# Refining an antibody against an HxlR-type helix-turn-helix protein

The target is an HTH hxlR-type domain-containing protein from Eubacteriales, possibly just one domain of it.

Target sequence: MKPQTTMTEGFKLIHDIFRLRWIPEIISTIGEGYHGYNEILSQIDFLSNTELNRKLKVLLERNVIDKKESEGYYLNEFGEDLHHIFKHFSDMSDKYLT

The binder is an antibody Fv with a heavy chain (HC) and a light chain (LC).

Starting sequences: VH: EVQLVESGGGLIQPGGSLRLSCAASGFIFSNRDFSWVRQAPGKGLEWVSVIGKNGITIYADSVKGRFTISRDNSKNTLYLQMSSLRAEDTAVYYCARLFSNMFEYWGQGTMVTVSS VL: DIQMTQSPFTLSASVGDRVTITCRASQSFYPLVNWYQQKPGKAPKLLIYARKYLESGVPSRFSGSESGTDFTLTISSLQPEDFATYYCQQGHRGHATFGQGTKVEIK

In silico complex, binder last:
């Protein structure tokens, strides 16, 4: 019997979301209270309409965000957990990169 | 460790100007957003302004047009330029580092007193 | 404009008591509420973020919860070092709004 892989399904799920361009920025911007499409677009330098549309579709499909009619995009529980993970990355950056 | 140290407070007459500084250390300054929050004596916390890592600035209505937030990434320093000061601007001014909408770390504050 | 209404403004309690502080947001949608502790003469300190997550180093006796637009900070067994003023806060579109504060005093 050989050892199992070093990667868990939880890590794979999170890695597949994090490796996409703009995803952390979009999640963080929604977490800051910018819920409208144009609000999100304006907060992220160099983000195009094409990219934002594509990434919002991915986030909806992955059940990271919900869209509320006429109100915009909101983090659901999974999205809040991802945002929480980004907070921990920020903490690690303070500890290990300075 | 993350440190934020405010300076530049003092006594000033109404209509005067004052520049506050917030020296930061223990983290990569250019990657972070910052805010000023003030607290009048015996009162609660009042948000003043925010500056993003992308340079976008936002102000509370009470200070818009009179205060200017800025940053110098080469000096790891946040600034608040205050002008047309009023008695109601009397407060301890804190700088804070943000993550998203969270005020993660705060300086010790610097006192600004506006009186005749 | 979002307003955060805290209650009570002042709370007297003894060491060991369960303490509950409530904050109500004026707007009802998914507010990510944060909680801060401030001791006299000191800067505020982040305790709880995004309604329920404890900041690093915060004791487990602190917890946060929500129901609709009501957000609650609970201290399960008050300790001497917990006598302080507590603030709730919400951020929206780069703006921040703090509650009025709740001072927790020794009974």
């Amino acid at each position: 019997m050989k050892p199992q892989t070093t990667m868990t399904e939880g890590f794979k799920l999170i890695h597949d979301i994090f490796r996409l361009r703009w995803i952390p920025e979009i999640i963080s911007t929604i977490g800051e209270g910018y819920h409208g499409y144009n609000e999100i677009l304006s907060q992220i330098d160099f983000l195009s309409n094409t990219e934002l549309n594509r990434k919002l579709k991915v986030l909806l499909e992955r059940n990271v965000i919900d869209k509320k009619e006429s109100e915009g995009y909101y983090l659901n529980e999974f999205g809040e957990d991802l945002h929480h993970i980004f907070k921990h990355f920020s903490d690690m950056s303070d500890k290990y990169l300075t | 460790e993350v440190q934020l140290v405010e300076s530049g407070g003092g006594l000033i007459q109404p209509g005067g100007s004052l520049r506050l500084s917030c020296a930061a250390s223990g983290f990569i300054f250019s990657n972070r957003d910052f805010s000023w929050v003030r607290q009048a004596p015996g009162k609660g916390l009042e948000w003043v302004s925010v500056i993003g890592k992308n340079g976008i600035t936002i102000y509370a209505d009470s200070v818009k047009g009179r205060f200017t937030i800025s940053r110098d990434n080469s000096k790891n320093t946040l600034y608040l330029q205050m002008s047309s000061l009023r008695a109601e601007d009397t407060a301890v001014y804190y700088c804070a580092r943000l993550f998203s909408n969270m005020f993660e770390y705060w300086g010790q504050g610097t006192m600004v007193t506006v009186s005749s | 404009d979002i307003q955060m209404t805290q209650s009570p403004f002042t709370l007297s309690a003894s060491v060991g008591d369960r303490v509950t502080i409530t904050c109500r947001a004026s707007q009802s949608f998914y507010p990510l509420v944060n909680w801060y502790q401030q001791k006299p003469g000191k800067a505020p300190k982040l305790l709880i973020y995004a309604r329920k997550y404890l900041e690093s180093g915060v004791p487990s006796r602190f917890s946060g919860s929500e129901s609709g637009t009501d957000f609650t900070l609970t201290i399960s067994s008050l300790q001497p070092e917990d006598f302080a003023t507590y603030y709730c806060q919400q951020g929206h579109r780069g703006h921040a709004t703090f509650g009025q504060g709740t001072k927790v005093e020794i009974k």

The site includes a helical stretch from E77 to D94, the region from S28 to D45, and strand residues such as D66 and Y74. Numbering is sequential along each chain. Binder residues carry HC or LC, and unprefixed residues are the target's.

All structures and outcomes here are model predictions, so experiments may disagree. Each variant is made from and compared with the template, the best design so far.

## Variant 1

Problem: Is the target predicted to be bound less tightly after HC I56->L?

Solution: No, about equally tightly. In CDR-H2, isoleucine grazes S42 and Q43, while leucine grazes only Q43. Exchanging similar side chains at so marginal a contact seems to matter little. The template stays.

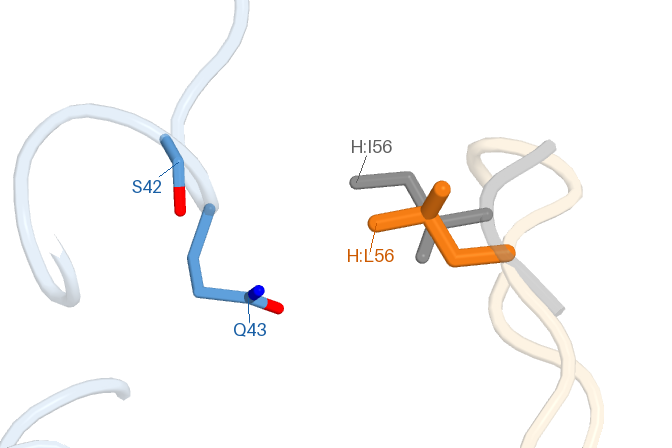
HC I56->L beside S42 and Q43, with the old side chain gray, the new one orange and target residues blue. In every panel, a dashed line is a polar contact in that particular model; some don't hold up in repeat predictions, and the text doesn't count them.

## Variant 2

Problem: Label HC R32->H + HC E104->D as a predicted gain, loss or neutral for binding.

Solution: Neutral. Histidine in CDR-H1 gives up arginine's hydrogen bonds to S90 and S93 and its salt bridge to D94. The shorter acid in CDR-H3 still pairs with K87, but lies near D94 as well as D91. The contacts do not explain why these losses are tolerated. Neither replacement is kept.

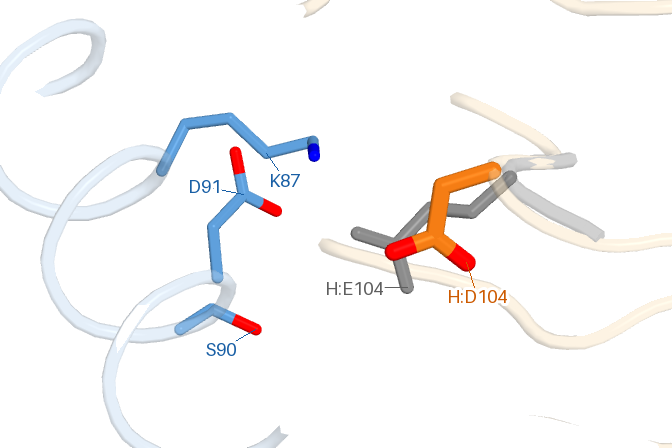
HC E104->D with K87, S90 and D91.

## Variant 3

Problem: Is LC Y30->F + LC Y53->F + LC G94->A predicted to bind more strongly or more weakly than the template?

Solution: More weakly. LC F30 shifts from Y74 to H35. LC F53 lacks the hydroxyl that bonded to D81, and rests against E80 and H84. LC A94 only brushes Y34, while neighbouring LC R93 loses its backbone bond to E32 and salt bridge to E39. That disturbance of CDR-L3 may matter, but no replacement can be singled out. All are dropped.

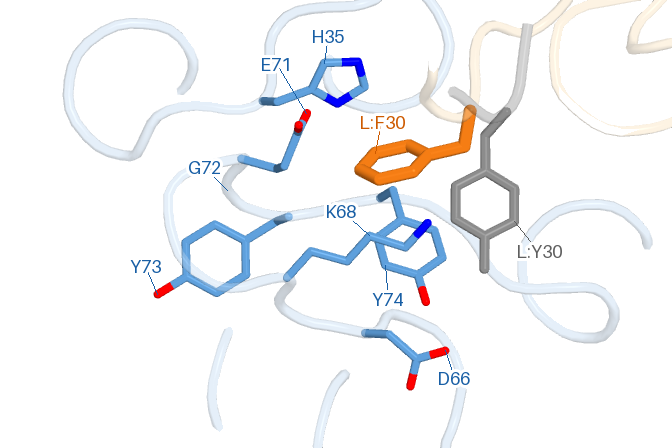
LC Y30->F with nearby residues including H35, D66 and Y74.

## Variant 4

Problem: Can I order LC F29->E without expecting to lose binding?

Solution: Yes, predicted binding holds steady. The CDR-L1 ring lies against E71 and Y74, whereas glutamate finds no lasting partner. LC H92 gains contact with G33. The ring appears dispensable here, but the template is unchanged.

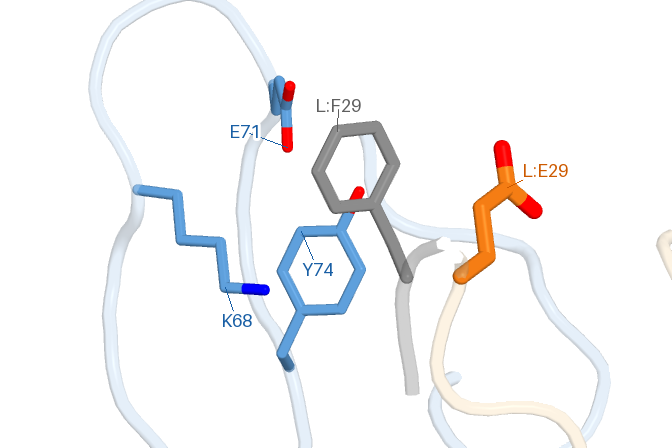
LC F29->E with K68, E71 and Y74.

## Variant 5

Problem: Is the target predicted to be bound less tightly after HC I28->P + HC F99->L + LC L32->P?

Solution: Yes, less tightly. HC F99 in CDR-H3 spans H83, F86, K87 and S90, but the smaller leucine retains only K87. LC P32 largely gives up leucine's contact with G31 and E80. HC P28 stays peripheral, though nearby HC G26 and HC R32 lose hydrogen bonds. Reduced packing and proline's backbone constraints could both contribute. The template stands.

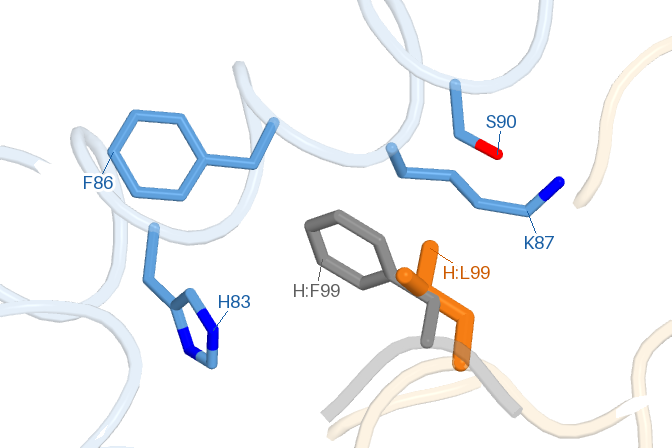
HC F99->L with H83, F86, K87 and S90.

## Variant 6

Problem: Label HC S100->M + LC R93->L as a predicted gain, loss or neutral for binding.

Solution: Loss. Methionine in CDR-H3 touches H83 but gives up serine's hydrogen bond to it. Leucine in CDR-L3 lies against E32 and Y34, without arginine's salt bridge to E39 or backbone bond to E32. Either loss of polar pairing could be responsible, and both replacements are discarded.

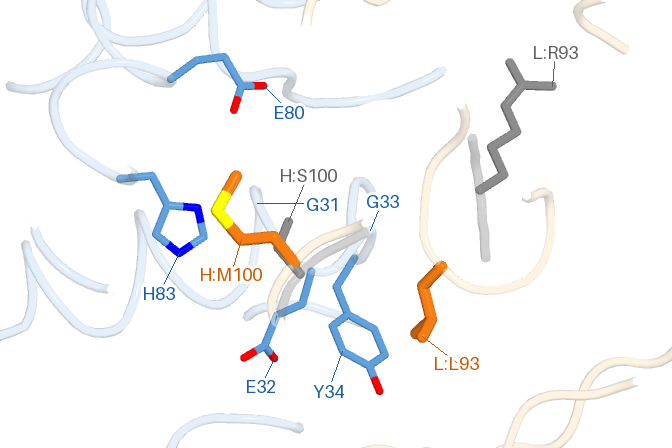
LC R93->L and HC S100->M near E32, Y34 and H83, with the old binder overlaid on the new pose.

## Variant 7

Problem: Is LC Y30->R predicted to bind more strongly or more weakly than the template?

Solution: More strongly. Tyrosine in CDR-L1 simply leans on Y74. Arginine forms salt bridges with D66 and E80, bonds to the L75 backbone and touches N76. A long, positive side chain evidently suits this acidic patch. Elsewhere, HC S100 gains bonds to the S28 and E32 backbones, and the backbone bond of LC R93 moves from E32 to G33. This variant becomes the template.

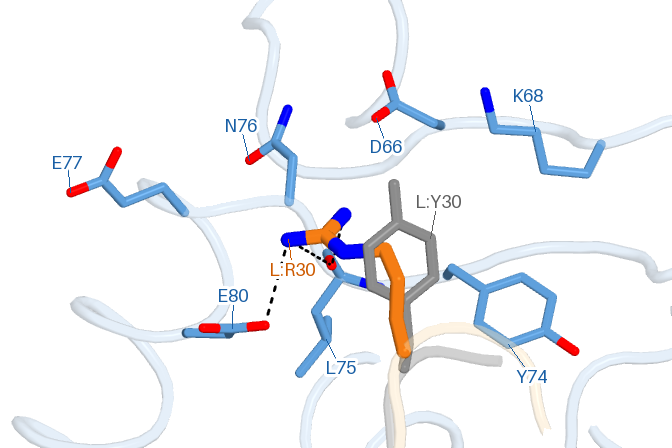
LC Y30->R among D66, Y74, L75, N76 and E80.

## Variant 8

Problem: Can I order HC I56->Q + HC S100->G + HC Y105->P without expecting to lose binding?

Solution: No, predicted binding drops. HC Q56 gains a hydrogen bond to Q43, but glycine has no hydroxyl to maintain the bonds from HC S100 to S28, E32 and H83. HC P105 loses a faint contact with D94, and HC R32 lets go of S93 and D94. The missing serine is a plausible cause, though not an isolated one. Nothing carries forward.

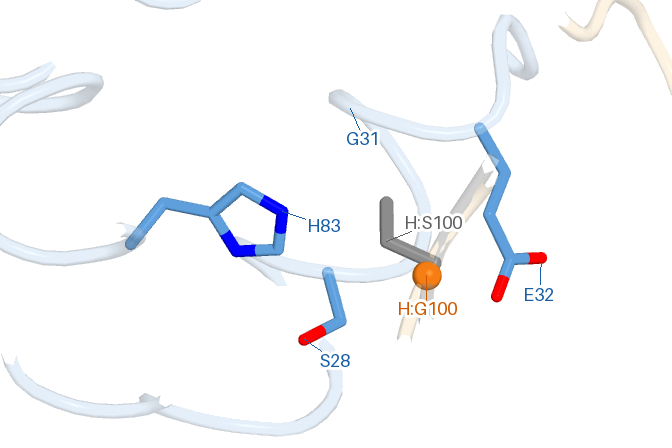
HC S100->G with S28, G31, E32 and H83.

## Variant 9

Problem: Is the target predicted to be bound less tightly after HC G26->S + LC R93->L?

Solution: Yes, far less tightly. HC S26, like glycine, only skims D94 and T98. LC L93 keeps contact with Y34 but loses the E39 salt bridge and G33 backbone bond. HC S100, LC L32 and LC G94 also lose contacts. Its recurrence from variant 6 makes LC R93->L the likelier culprit, although it is never tested alone. The template stays.

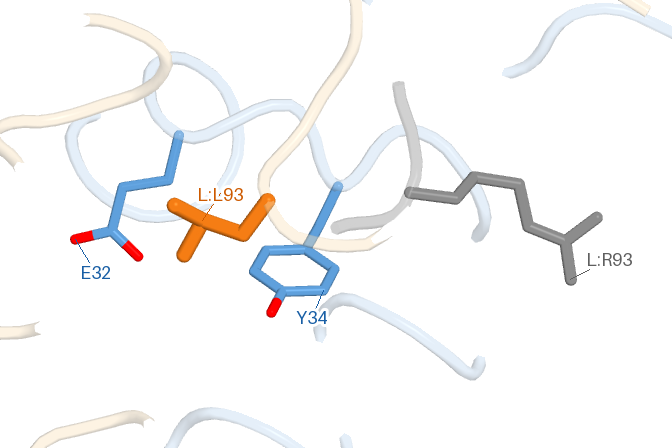
LC R93->L beside E32 and Y34, with the old binder overlaid on the new pose.

## Variant 10

Problem: Label HC I28->L + LC R30->L + LC G91->L as a predicted gain, loss or neutral for binding.

Solution: Loss. Uncharged LC L30 has no stable partner, forfeiting arginine's links to D66, E80, L75 and N76. HC L28 remains marginal. LC L91 presses against E32, whose backbone bond to HC S100 disappears. Variant 7 suggests that removing the arginine accounts for at least part of the decline. All three are dropped.

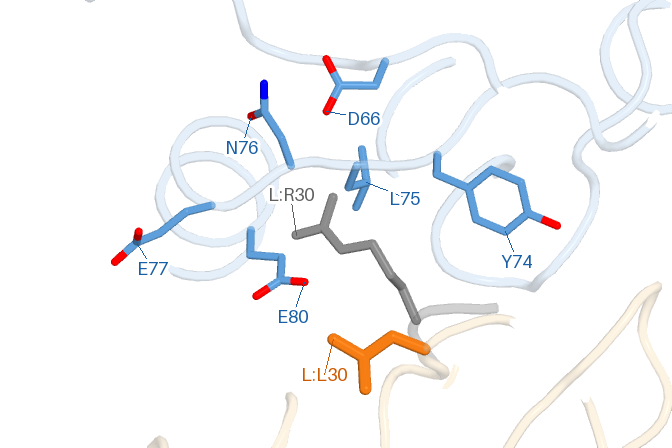
LC R30->L with D66, L75, N76 and E80.

## Variant 11

Problem: Is LC K52->R + LC Y53->F + LC H92->Y predicted to bind more strongly or more weakly than the template?

Solution: More strongly. In CDR-L2, lysine now only grazes E77, whereas arginine's broad guanidinium group bridges E80 and D81. LC F53 trades a hydrogen bond to D81 for close contact with E80, D81 and H84. LC Y92 settles against H35, and HC M102 reaches H83, though LC R30 releases E80.

The new salt bridges are an attractive explanation, but credit belongs to the set. LC Y53->F, also in variant 3, is thus compatible with a gain. All three enter the template.

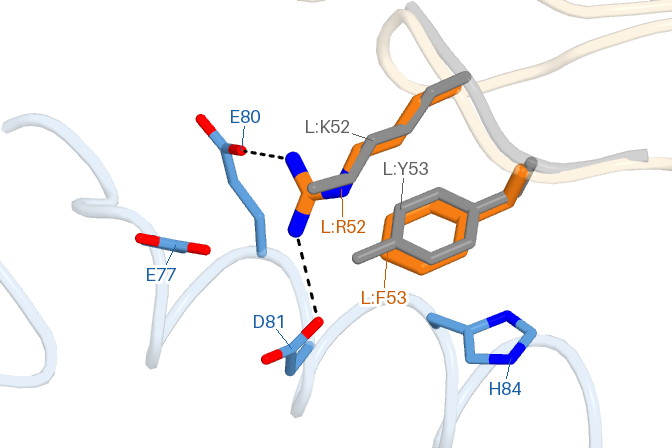
LC Y53->F and LC K52->R with E77, E80, D81 and H84.

## Variant 12

Problem: Can I order LC R93->K without expecting to lose binding?

Solution: Yes, predicted binding holds steady. Lysine preserves the E39 salt bridge and Y34 contact, while its backbone bonds to E32 and Y34 instead of G33. A long, positive side chain appears to matter more than arginine specifically. The template keeps arginine.

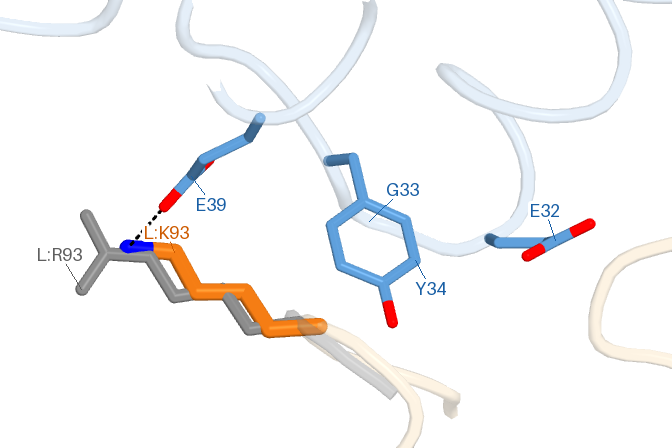
LC R93->K with E32, G33, Y34 and E39.

## Variant 13

Problem: Is the target predicted to be bound less tightly after HC N54->S + LC R52->K + LC R93->I?

Solution: Yes, far less tightly. The shorter HC S54 loses asparagine's bond to the Q43 backbone. LC K52 pairs with E77 instead of E80 and D81. LC I93 touches E32 and Y34 but cannot form a salt bridge with E39. Three polar anchors change together, so their shares are unknown. None is kept.

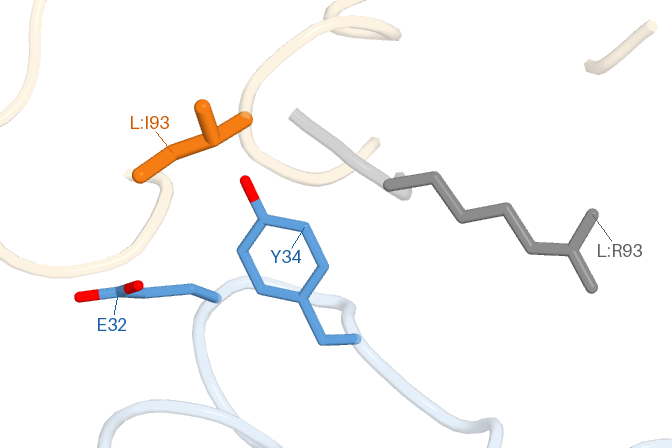
LC R93->I beside E32 and Y34, with the old binder overlaid on the new pose.

## Variant 14

Problem: Label LC Y92->M as a predicted gain, loss or neutral for binding.

Solution: A large loss. Tyrosine in CDR-L3 rests against H35, while methionine turns to G33 and Y34. HC F99 and HC M102 both lose contact with H83. A ring, whether tyrosine or the earlier histidine, may help seat the antibody, though the contacts only partly explain so large an effect. Tyrosine stays.

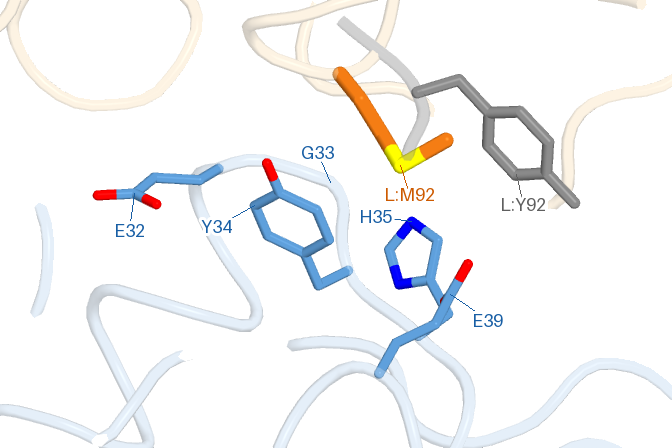
LC Y92->M with G33, Y34 and H35.

## Variant 15

Problem: Is HC G52->K + LC R51->K predicted to bind more strongly or more weakly than the template?

Solution: More strongly. Glycine in CDR-H2 makes no lasting contact, but lysine reaches out to form a salt bridge with E32 and a hydrogen bond with Q43. Its charge may also offset repulsion between HC D33 and E32. LC K51 preserves the E80 salt bridge and adds packing there.

HC N54, HC S100 and HC N101 gain contacts with D45, S28 and G31 respectively, while LC Y92 leaves H35. HC K52 looks the likelier driver, but is not isolated. Both replacements join the template.

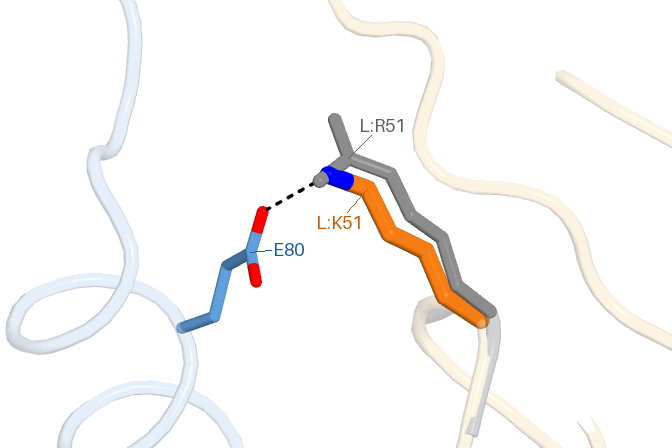
LC R51->K beside E80.

## Variant 16

Problem: Can I order HC F27->N + HC I28->A + HC S100->D without expecting to lose binding?

Solution: No, predicted binding drops. HC N27 gains hydrogen bonds to S93 as HC R32 loses its own, and HC A28 loses only faint contacts. HC D100 still bonds to S28 and H83, but puts negative charge beside E32, whose salt bridge with HC K52 breaks. Repulsion may outweigh the new bonds. The template stands.

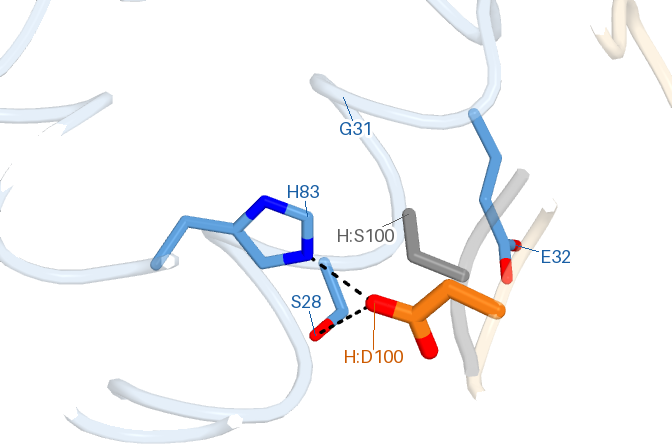
HC S100->D with S28, G31, E32 and H83.

## Variant 17

Problem: Is the target predicted to be bound less tightly after HC E104->D + LC R30->Y + LC R52->K?

Solution: Yes, less tightly. HC D104 now misses K87 and sits near D91 and D94. LC Y30 touches K68 and Y74 but gives up the D66 salt bridge. LC K52 merely brushes E77, leaving E80 and D81. Each replacement removes charge pairing, which probably explains their combined cost. None is kept.

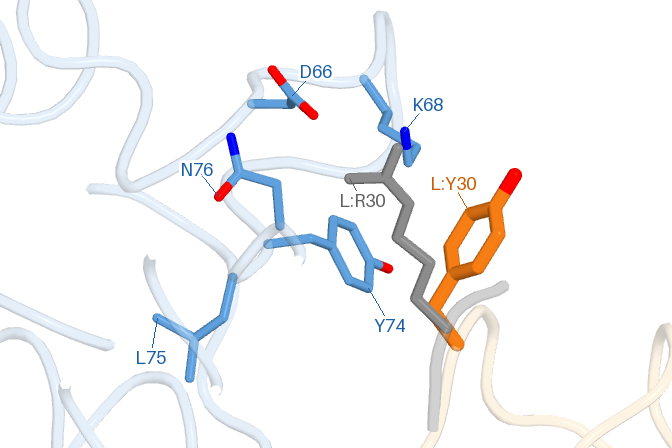
LC R30->Y with D66, K68 and Y74.

## What the predictions favor

The best design is variant 15, predicted to bind far better than the start, with a confidently modelled interface. It carries HC G52->K + LC Y30->R + LC R51->K + LC K52->R + LC Y53->F + LC H92->Y.

Final sequences: VH: EVQLVESGGGLIQPGGSLRLSCAASGFIFSNRDFSWVRQAPGKGLEWVSVIKKNGITIYADSVKGRFTISRDNSKNTLYLQMSSLRAEDTAVYYCARLFSNMFEYWGQGTMVTVSS VL: DIQMTQSPFTLSASVGDRVTITCRASQSFRPLVNWYQQKPGKAPKLLIYAKRFLESGVPSRFSGSESGTDFTLTISSLQPEDFATYYCQQGYRGHATFGQGTKVEIK

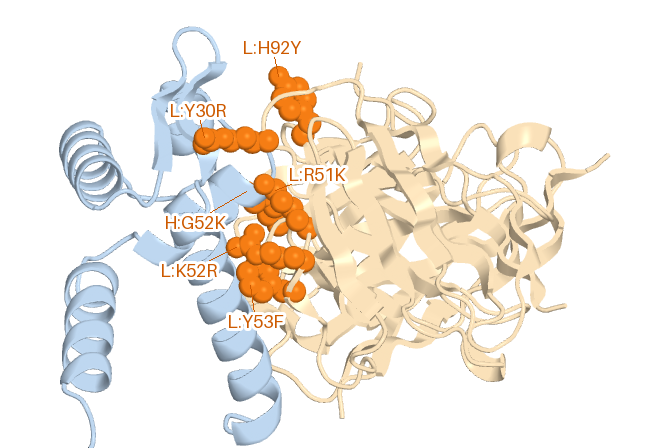
The final complex, with the target pale blue, the binder pale orange and side chains that differ from the start as orange spheres.

Above all, the predictions favor long, positive side chains facing the target's acids: arginine at LC 30 for D66, and arginine or lysine at LC 93 for E39, both supported by single replacements. Combined replacements also support LC R52 for E80 and D81, LC K51 for E80, and HC K52 for E32.

Around H83, H84 and K87, the favored design places aromatic rings at HC 99, LC 49 and LC 53, with HC E104 and LC E55 pairing with K87. It keeps a small hydrogen-bonding serine at HC 100, asparagine at HC 54 and tyrosine at LC 92. LC 29 and HC 56 appear more forgiving.

The predictions argue against methionine at LC 92 and, less directly, against aliphatic residues at LC 30 or LC 93, returning LC 52 to lysine, and replacing HC S100, whether with glycine, methionine or an acid that sits beside E32.